Designing a minibinder against a Streptomyces anti-sigma factor antagonist

The target is an anti-sigma factor antagonist from Streptomyces: MSTDLDHVEPLRTALREACTAPGAPARVVVDLSRLDLCDSAGLNALLHARSLCESNGRTLTLADPAAQVHRLLCITGADQVFDLTVSGAPDGPPGTGS

The starting binder has this sequence: SKEDLEKFYKAALKTWEELDPKLSEEDRKGLKAYIEAVRELPREEKEEHIKKMVKRWKKLGASEKLIKELKKAFENFL

Predicted complex (target, then binder):
Amino acid sequence: MSTDLDHVEPLRTALREACTAPGAPARVVVDLSRLDLCDSAGLNALLHARSLCESNGRTLTLADPAAQVHRLLCITGADQVFDLTVSGAPDGPPGTGS
Amino acid sequence: SKEDLEKFYKAALKTWEELDPKLSEEDRKGLKAYIEAVRELPREEKEEHIKKMVKRWKKLGASEKLIKELKKAFENFL
Repeated sequence: MSTDLDHVEPLRTALREACTAPGAPARVVVDLSRLDLCDSAGLNALLHARSLCESNGRTLTLADPAAQVHRLLCITGADQVFDLTVSGAPDGPPGTGS
Repeated sequence: SKEDLEKFYKAALKTWEELDPKLSEEDRKGLKAYIEAVRELPREEKEEHIKKMVKRWKKLGASEKLIKELKKAFENFL
């Protein structure tokens, strides 16, 4: 019975704050690992956040999207519009030997 | 218009189905949601997203026929 707006509004608010807050870093990283965003309201929030960050001289990086979201971003080419990262532990050990 | 959005969505879906015939309902909903979200963007950003999609699908081997249909539907989507 609740609308999708109830689920997306905290995201919109957090993104607005991150993109516009005085003293915030130039690279805004959004952790998507705990978000299942496959509806238009959630995607719209991310698209607007990218535009807002750029208007404030910042960049938006999307980190660790869930598999469904990652698949969508890759097939649509949106992964080349957003900065997209997959956080993993560094693959290798430090440069010192085994 | 809604009609232009549906035409673009159907052209995009047809193209994706050619590349991956086993699309799930979640995939279909996600594509439509992405297109709806992109439609709300300023024209320059809308064009950026669609050009990246077309380029990606060309690289994956989408037929020239479907790419032409997609580009034509995009002109009306603007």

All structures and binding effects here are model predictions, and experiments might show something different.

How does a mutant with W16→Q, V38→R and E45→H fare against the starting binder? Binder W16 rests against target I75, V38 grazes target L47, and E45 hydrogen-bonds to target S51. It is predicted to fare far worse, and no reliable complex emerges. Putting polar or charged groups beside the greasy I75 and L47 may be costly, though no single mutation can be blamed.

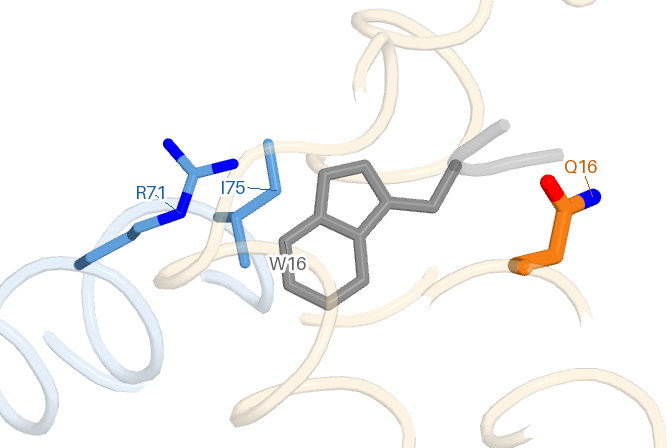
W16→Q overlaid on the starting pose near target R71 and I75, with the old side chain in gray, the new one in orange and target residues in blue. In every panel, a dashed line is a polar contact in that particular model; a bond that most other predictions lack is treated as absent in the text.

What does K22→S do to affinity? Binder K22 sits in a loop with no lasting hold on the target. Predicted affinity is about unchanged. The serine makes no contact either, which probably explains the indifference, and the starting binder remains the current lead.

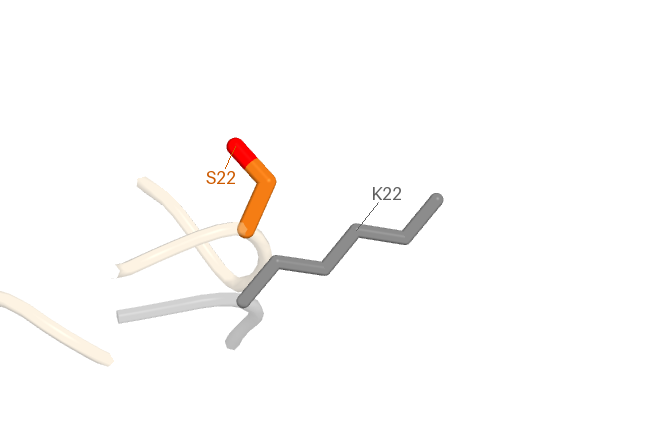
K22→S, with no target residue close enough to draw.

Do G30→L, L41→Q and E45→V leave affinity intact? Binder G30, in helix 2, only skims target C38, L43 and L72. L41, in the following loop, leans on target L47, and E45 has its hydrogen bond to target S51. Predicted affinity actually increases, and this mutant becomes the current lead. Binder L30 nestles against target C38, Q68 and L72, and neighboring L31 now reaches L72 too. Q41 keeps the contact with target L47, while V45 only brushes target S51. Filling the space left by glycine with a hydrophobic side chain is a plausible source of the gain, but the mutations are not tested separately.

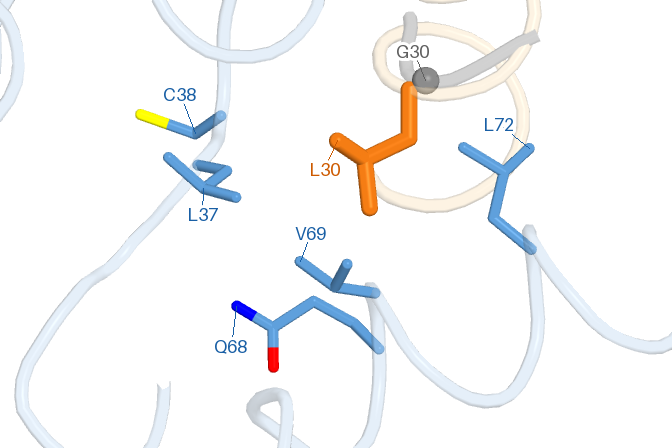
G30→L among target L37, C38, Q68, V69 and L72.

How does affinity change with D4→N, K7→A and W57→F? Binder D4 and K7, in helix 1, lie away from the interface. W57, in helix 3, presses against target I75 and hydrogen-bonds to its backbone. Predicted affinity rises, and all three mutations join the current lead. F57 gives up the hydrogen bond but stays against I75, and binder R56 and L60 now close in on that residue. The smaller ring may let helix 3 settle more snugly, although the distant mutations could also contribute.

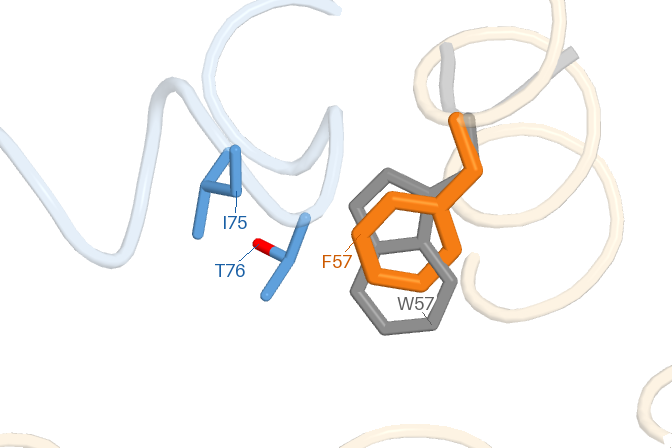
W57→F beside target I75 and T76.

Do D27→E, L31→K and A33→L weaken or strengthen binding? All are in binder helix 2, where D27 forms a salt bridge with target R71, L31 touches target L72, and A33 lies against target D39 and S40. They greatly weaken predicted binding, leaving no trustworthy pose. Glutamate preserves the charge at 27, so the likelier culprits are a lysine facing hydrophobic L72 and a leucine crowding the space that alanine fits.

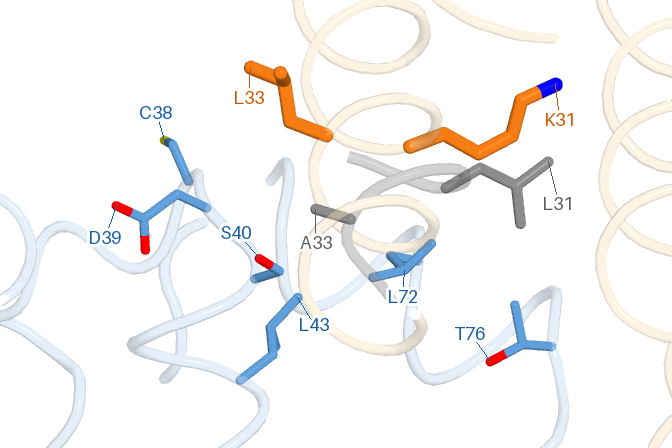
A33→L and L31→K overlaid on the current lead's pose, with target C38, D39, S40, L43, L72 and T76.

How does the A33→V, V38→L and E48→S mutant compare with the current lead? Binder A33 meets target D39 and S40, V38 is just within reach of target L47, and E48 pairs with target R50 while touching V81. It fares worse in the prediction. The larger side chains do add contacts, V33 with target L43 and L38 with target L47. But S48 lets go of the target, and binder L30 slips off target C38. The extra hydrophobic contact may not repay the lost salt bridge.

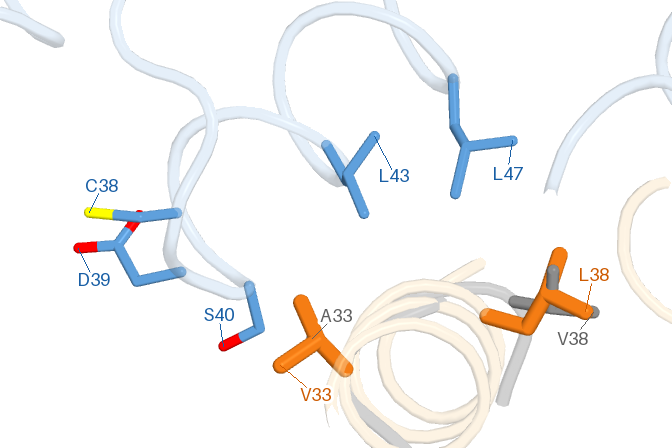
A33→V and V38→L near target C38, D39, S40, L43 and L47.

What do E26→T, L31→D and H49→M do to affinity? Binder E26 brushes target Q68, L31 sits against target L72, and H49, in helix 3, lies on target L47, V81 and F82. They lower predicted affinity sharply, and the binder finds no dependable placement. Aspartate is a natural suspect, since burying a charge against leucine is expensive. The mutant says little about methionine at 49 by itself.

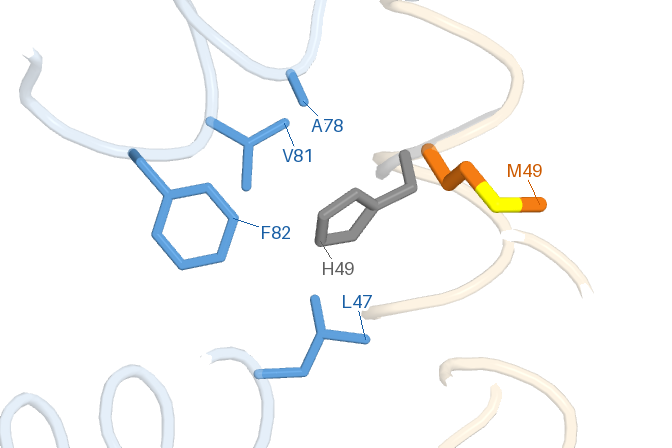
H49→M overlaid on the current lead's pose, with target L47, A78, V81 and F82.

Does Q41→H leave affinity intact? Binder Q41 lies against target L47, as the original leucine did. No, predicted affinity drops steeply, and the model cannot settle on a complex. Both leucine and glutamine are accommodated here, so polarity alone is a poor explanation. A rigid ring may fit badly where those more flexible side chains can adjust.

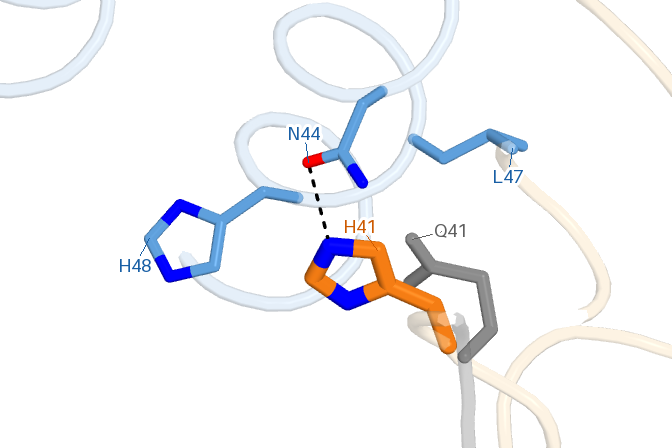
Q41→H near target N44, L47 and H48.

What change in affinity comes with L19→K, H49→K and L60→A? Binder L19 skims target I75, L60 rests firmly on it, and H49 covers target L47, V81 and F82. Predicted affinity falls a long way. Neither K19 nor A60 keeps hold of I75, and K49 brings its positive charge close to target R50. Nearby, binder E48 loses target V81, and K52 loses target G77 and Q80. Repulsion and thinner hydrophobic cover probably both hurt.

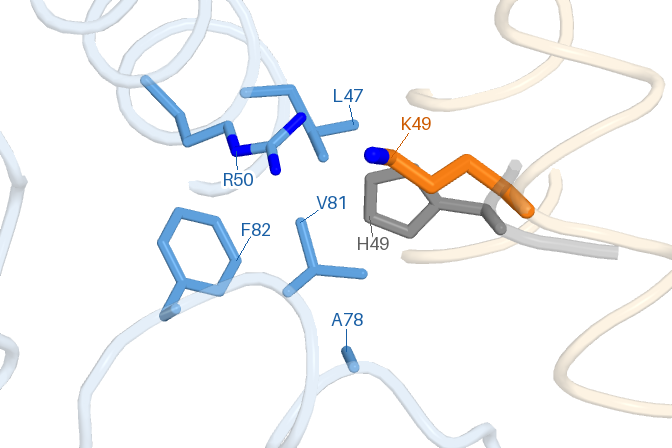
H49→K with target L47, R50, A78, V81 and F82.

Does W16→V weaken or strengthen binding? In the current lead, binder W16 reaches from helix 1 across target R71, L72 and I75. It does neither, as predicted binding stays about level and the current lead is kept. V16 retains only I75, and binder F57 loses that residue, while binder E26 gains a backbone hydrogen bond to target Q68 and R56 picks up target T76. Such adjustments may offset the loss, and the large ring appears dispensable.

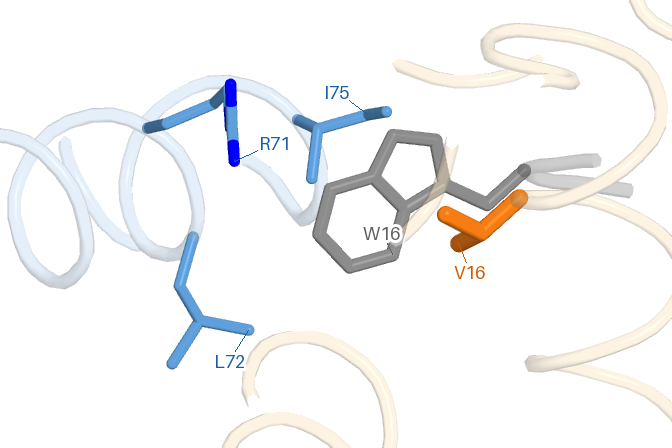
W16→V beside target R71, L72 and I75.

How does the K59→E mutant fare? Binder K59 is in helix 3 and makes no persistent contact with the target. It is predicted to fare about equally, and the mutation is not carried forward. E59 also stays clear of the target, which is probably why even a charge reversal matters so little.

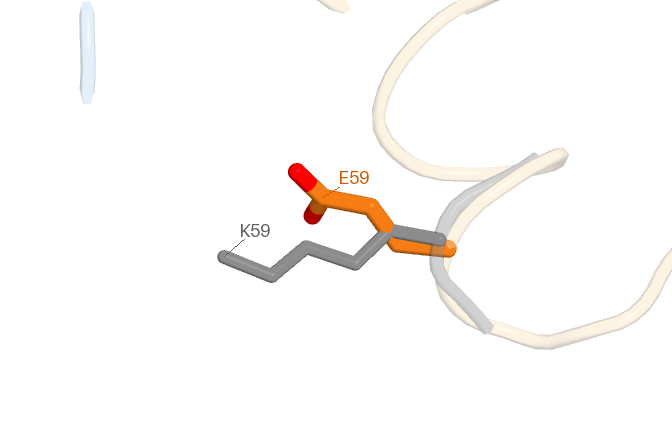
K59→E, with no target residue near enough to show.

What happens to affinity with L30→I, A33→G and H49→D? Binder L30 now fits among target C38, Q68, V69 and L72, A33 meets target D39 and S40, and H49 faces target L47, V81 and F82. Predicted affinity is much lower, with no credible bound pose. Each mutation could contribute: isoleucine branches closer to the backbone than leucine, glycine loosens a helix, and aspartate puts a charge on a hydrophobic patch.

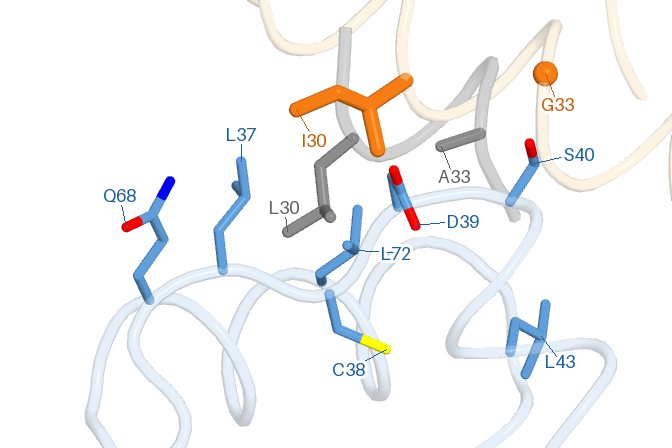
L30→I and A33→G with target L37, C38, D39, S40, L43, Q68 and L72.

Is affinity intact after L31→V, E40→D and E48→S? Binder L31 touches target L72, E40 grazes target N44, and E48 holds target R50 and V81. No, it drops heavily in the prediction. V31 and D40 keep much the same contacts, but S48 forfeits the salt bridge and hardly reaches V81. Binder L30, K52 and R56 also lose target V69, G77 and I75, respectively. Both mutants carrying E48→S lose ground, which suggests that the salt bridge matters without isolating it.

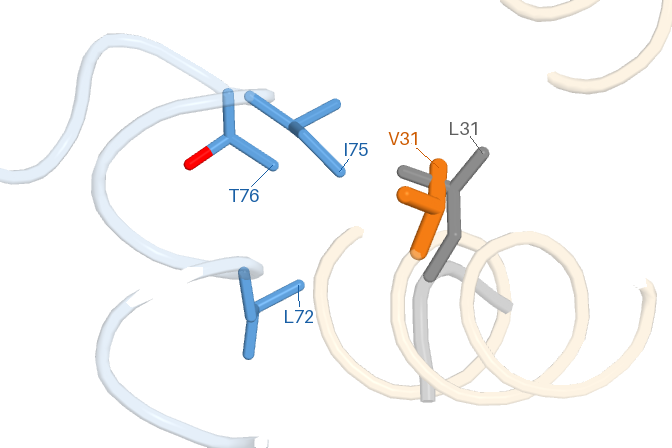
L31→V near target L72, I75 and T76.

How does affinity respond to H49→E, K52→I and F57→Y? All lie along binder helix 3, with H49 on target L47, V81 and F82, K52 on target G77, Q80 and V81, and F57 on target I75. Predicted affinity falls sharply, and no convincing complex forms. Glutamate and tyrosine bring polar groups to largely nonpolar surfaces, and isoleucine lacks lysine's reach and charge. Any of these might be responsible.

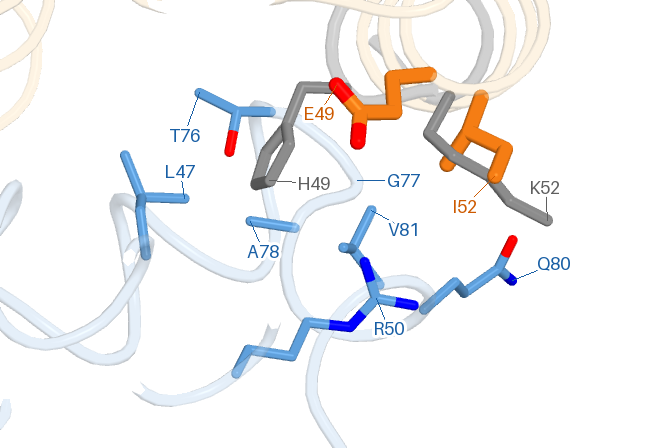
H49→E and K52→I overlaid on the current lead's pose, with target L47, R50, T76, G77, A78, Q80 and V81.

Does K52→D alone weaken or strengthen binding? Binder K52 stretches along target G77, Q80 and V81. It weakens predicted binding severely, and the binder can no longer be placed with confidence. Aspartate is probably too short to cover that surface, and its negative charge may be unwelcome near the segment carrying target D79.

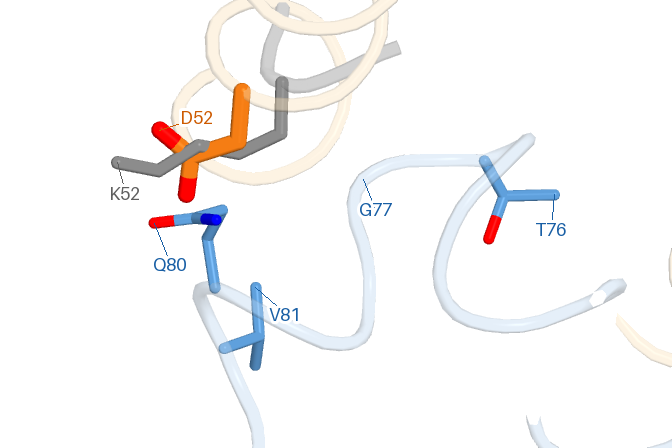
K52→D beside target T76, G77, Q80 and V81.

How does the H49→V mutant fare against the current lead? Binder H49 sits on the patch formed by target L47, V81 and F82. It is predicted to fare better, and it becomes the current lead. V49 itself only brushes V81, and binder E48 loses that residue. Elsewhere, binder A37 gains a backbone hydrogen bond to target N44, and R56 gains contact with target T76. A small nonpolar side chain may let the helices seat better, though the contacts do not fully explain the gain. Methionine and the charged replacements at 49 all came with other mutations, so they offer no clean comparison.

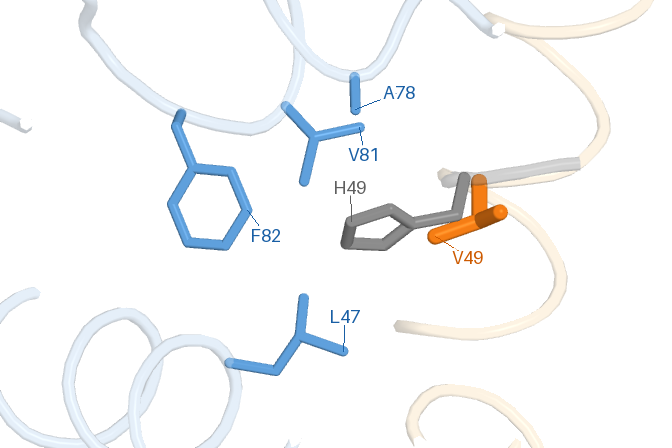
H49→V with target L47, A78, V81 and F82.

What do A37→L, V38→A and K52→E do to affinity? Binder A37 is tucked against target S40, L43 and N44, V38 grazes target L47, and K52 runs along target G77, Q80 and V81. They lower predicted affinity greatly, and no reliable pose remains. Leucine is probably too bulky for the close fit at 37, and glutamate repeats the charge reversal at 52 that is costly with aspartate.

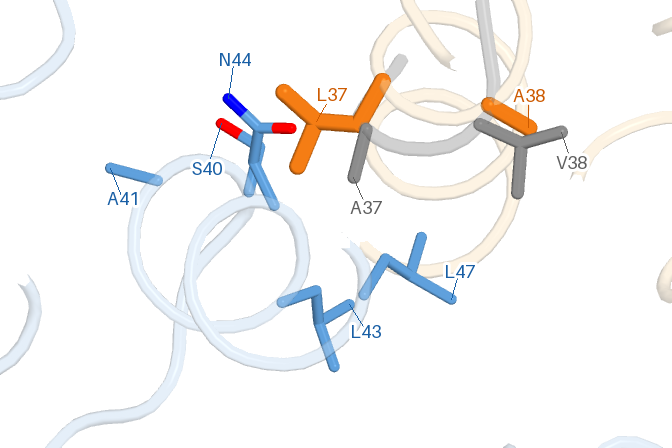
A37→L and V38→A near target S40, A41, L43, N44 and L47.

The best design overall is the H49→V mutant, which also carries D4→N, K7→A, G30→L, L41→Q, E45→V and W57→F. It is predicted to bind far better than the starting binder, with a confidently modelled interface.

Its sequence is: SKENLEAFYKAALKTWEELDPKLSEEDRKLLKAYIEAVREQPREVKEEVIKKMVKRFKKLGASEKLIKELKKAFENFL

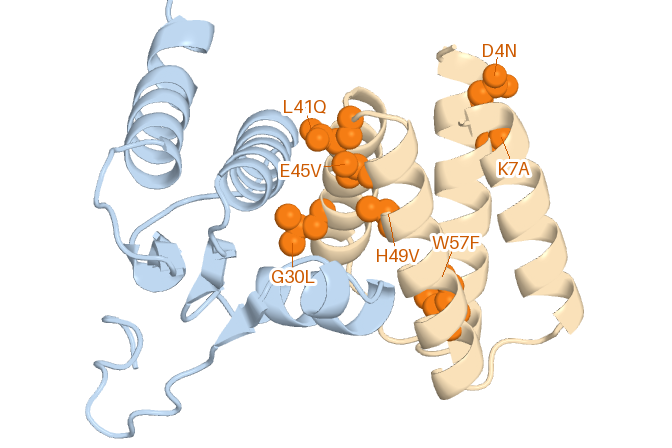
The final complex, with the target in pale blue, the binder in pale orange and the side chains that differ from the start as orange spheres.

For this target, the predictions favor a hydrophobic center built from binder helices 2 and 3. Leucine at binder position 30 fills the space among target C38, Q68, V69 and L72, with binder L31 and Y34 also covering L72. Binder F57 and L60 gather around target I75, M53 meets target T76, and either tryptophan or valine serves at binder 16. Alanine suits binder positions 33 and 37, which lie close against the target around S40. Near target L47 and V81, the predictions favor glutamine over histidine at binder 41 and valine over histidine at 49.

Around that center, the favored design keeps salt bridges from binder D27 to target R71, from E48 to target R50 and from R56 to target D79, along with a long lysine at binder 52. Binder positions 22 and 59 tolerate the changes tried. The clearest things to avoid are histidine at 41 and aspartate at 52, each very costly alone in the predictions. Mutants with several changes also argue, less directly, against charges at binder 31 or 49, bulk at 33 or 37, and giving up the glutamate at 48.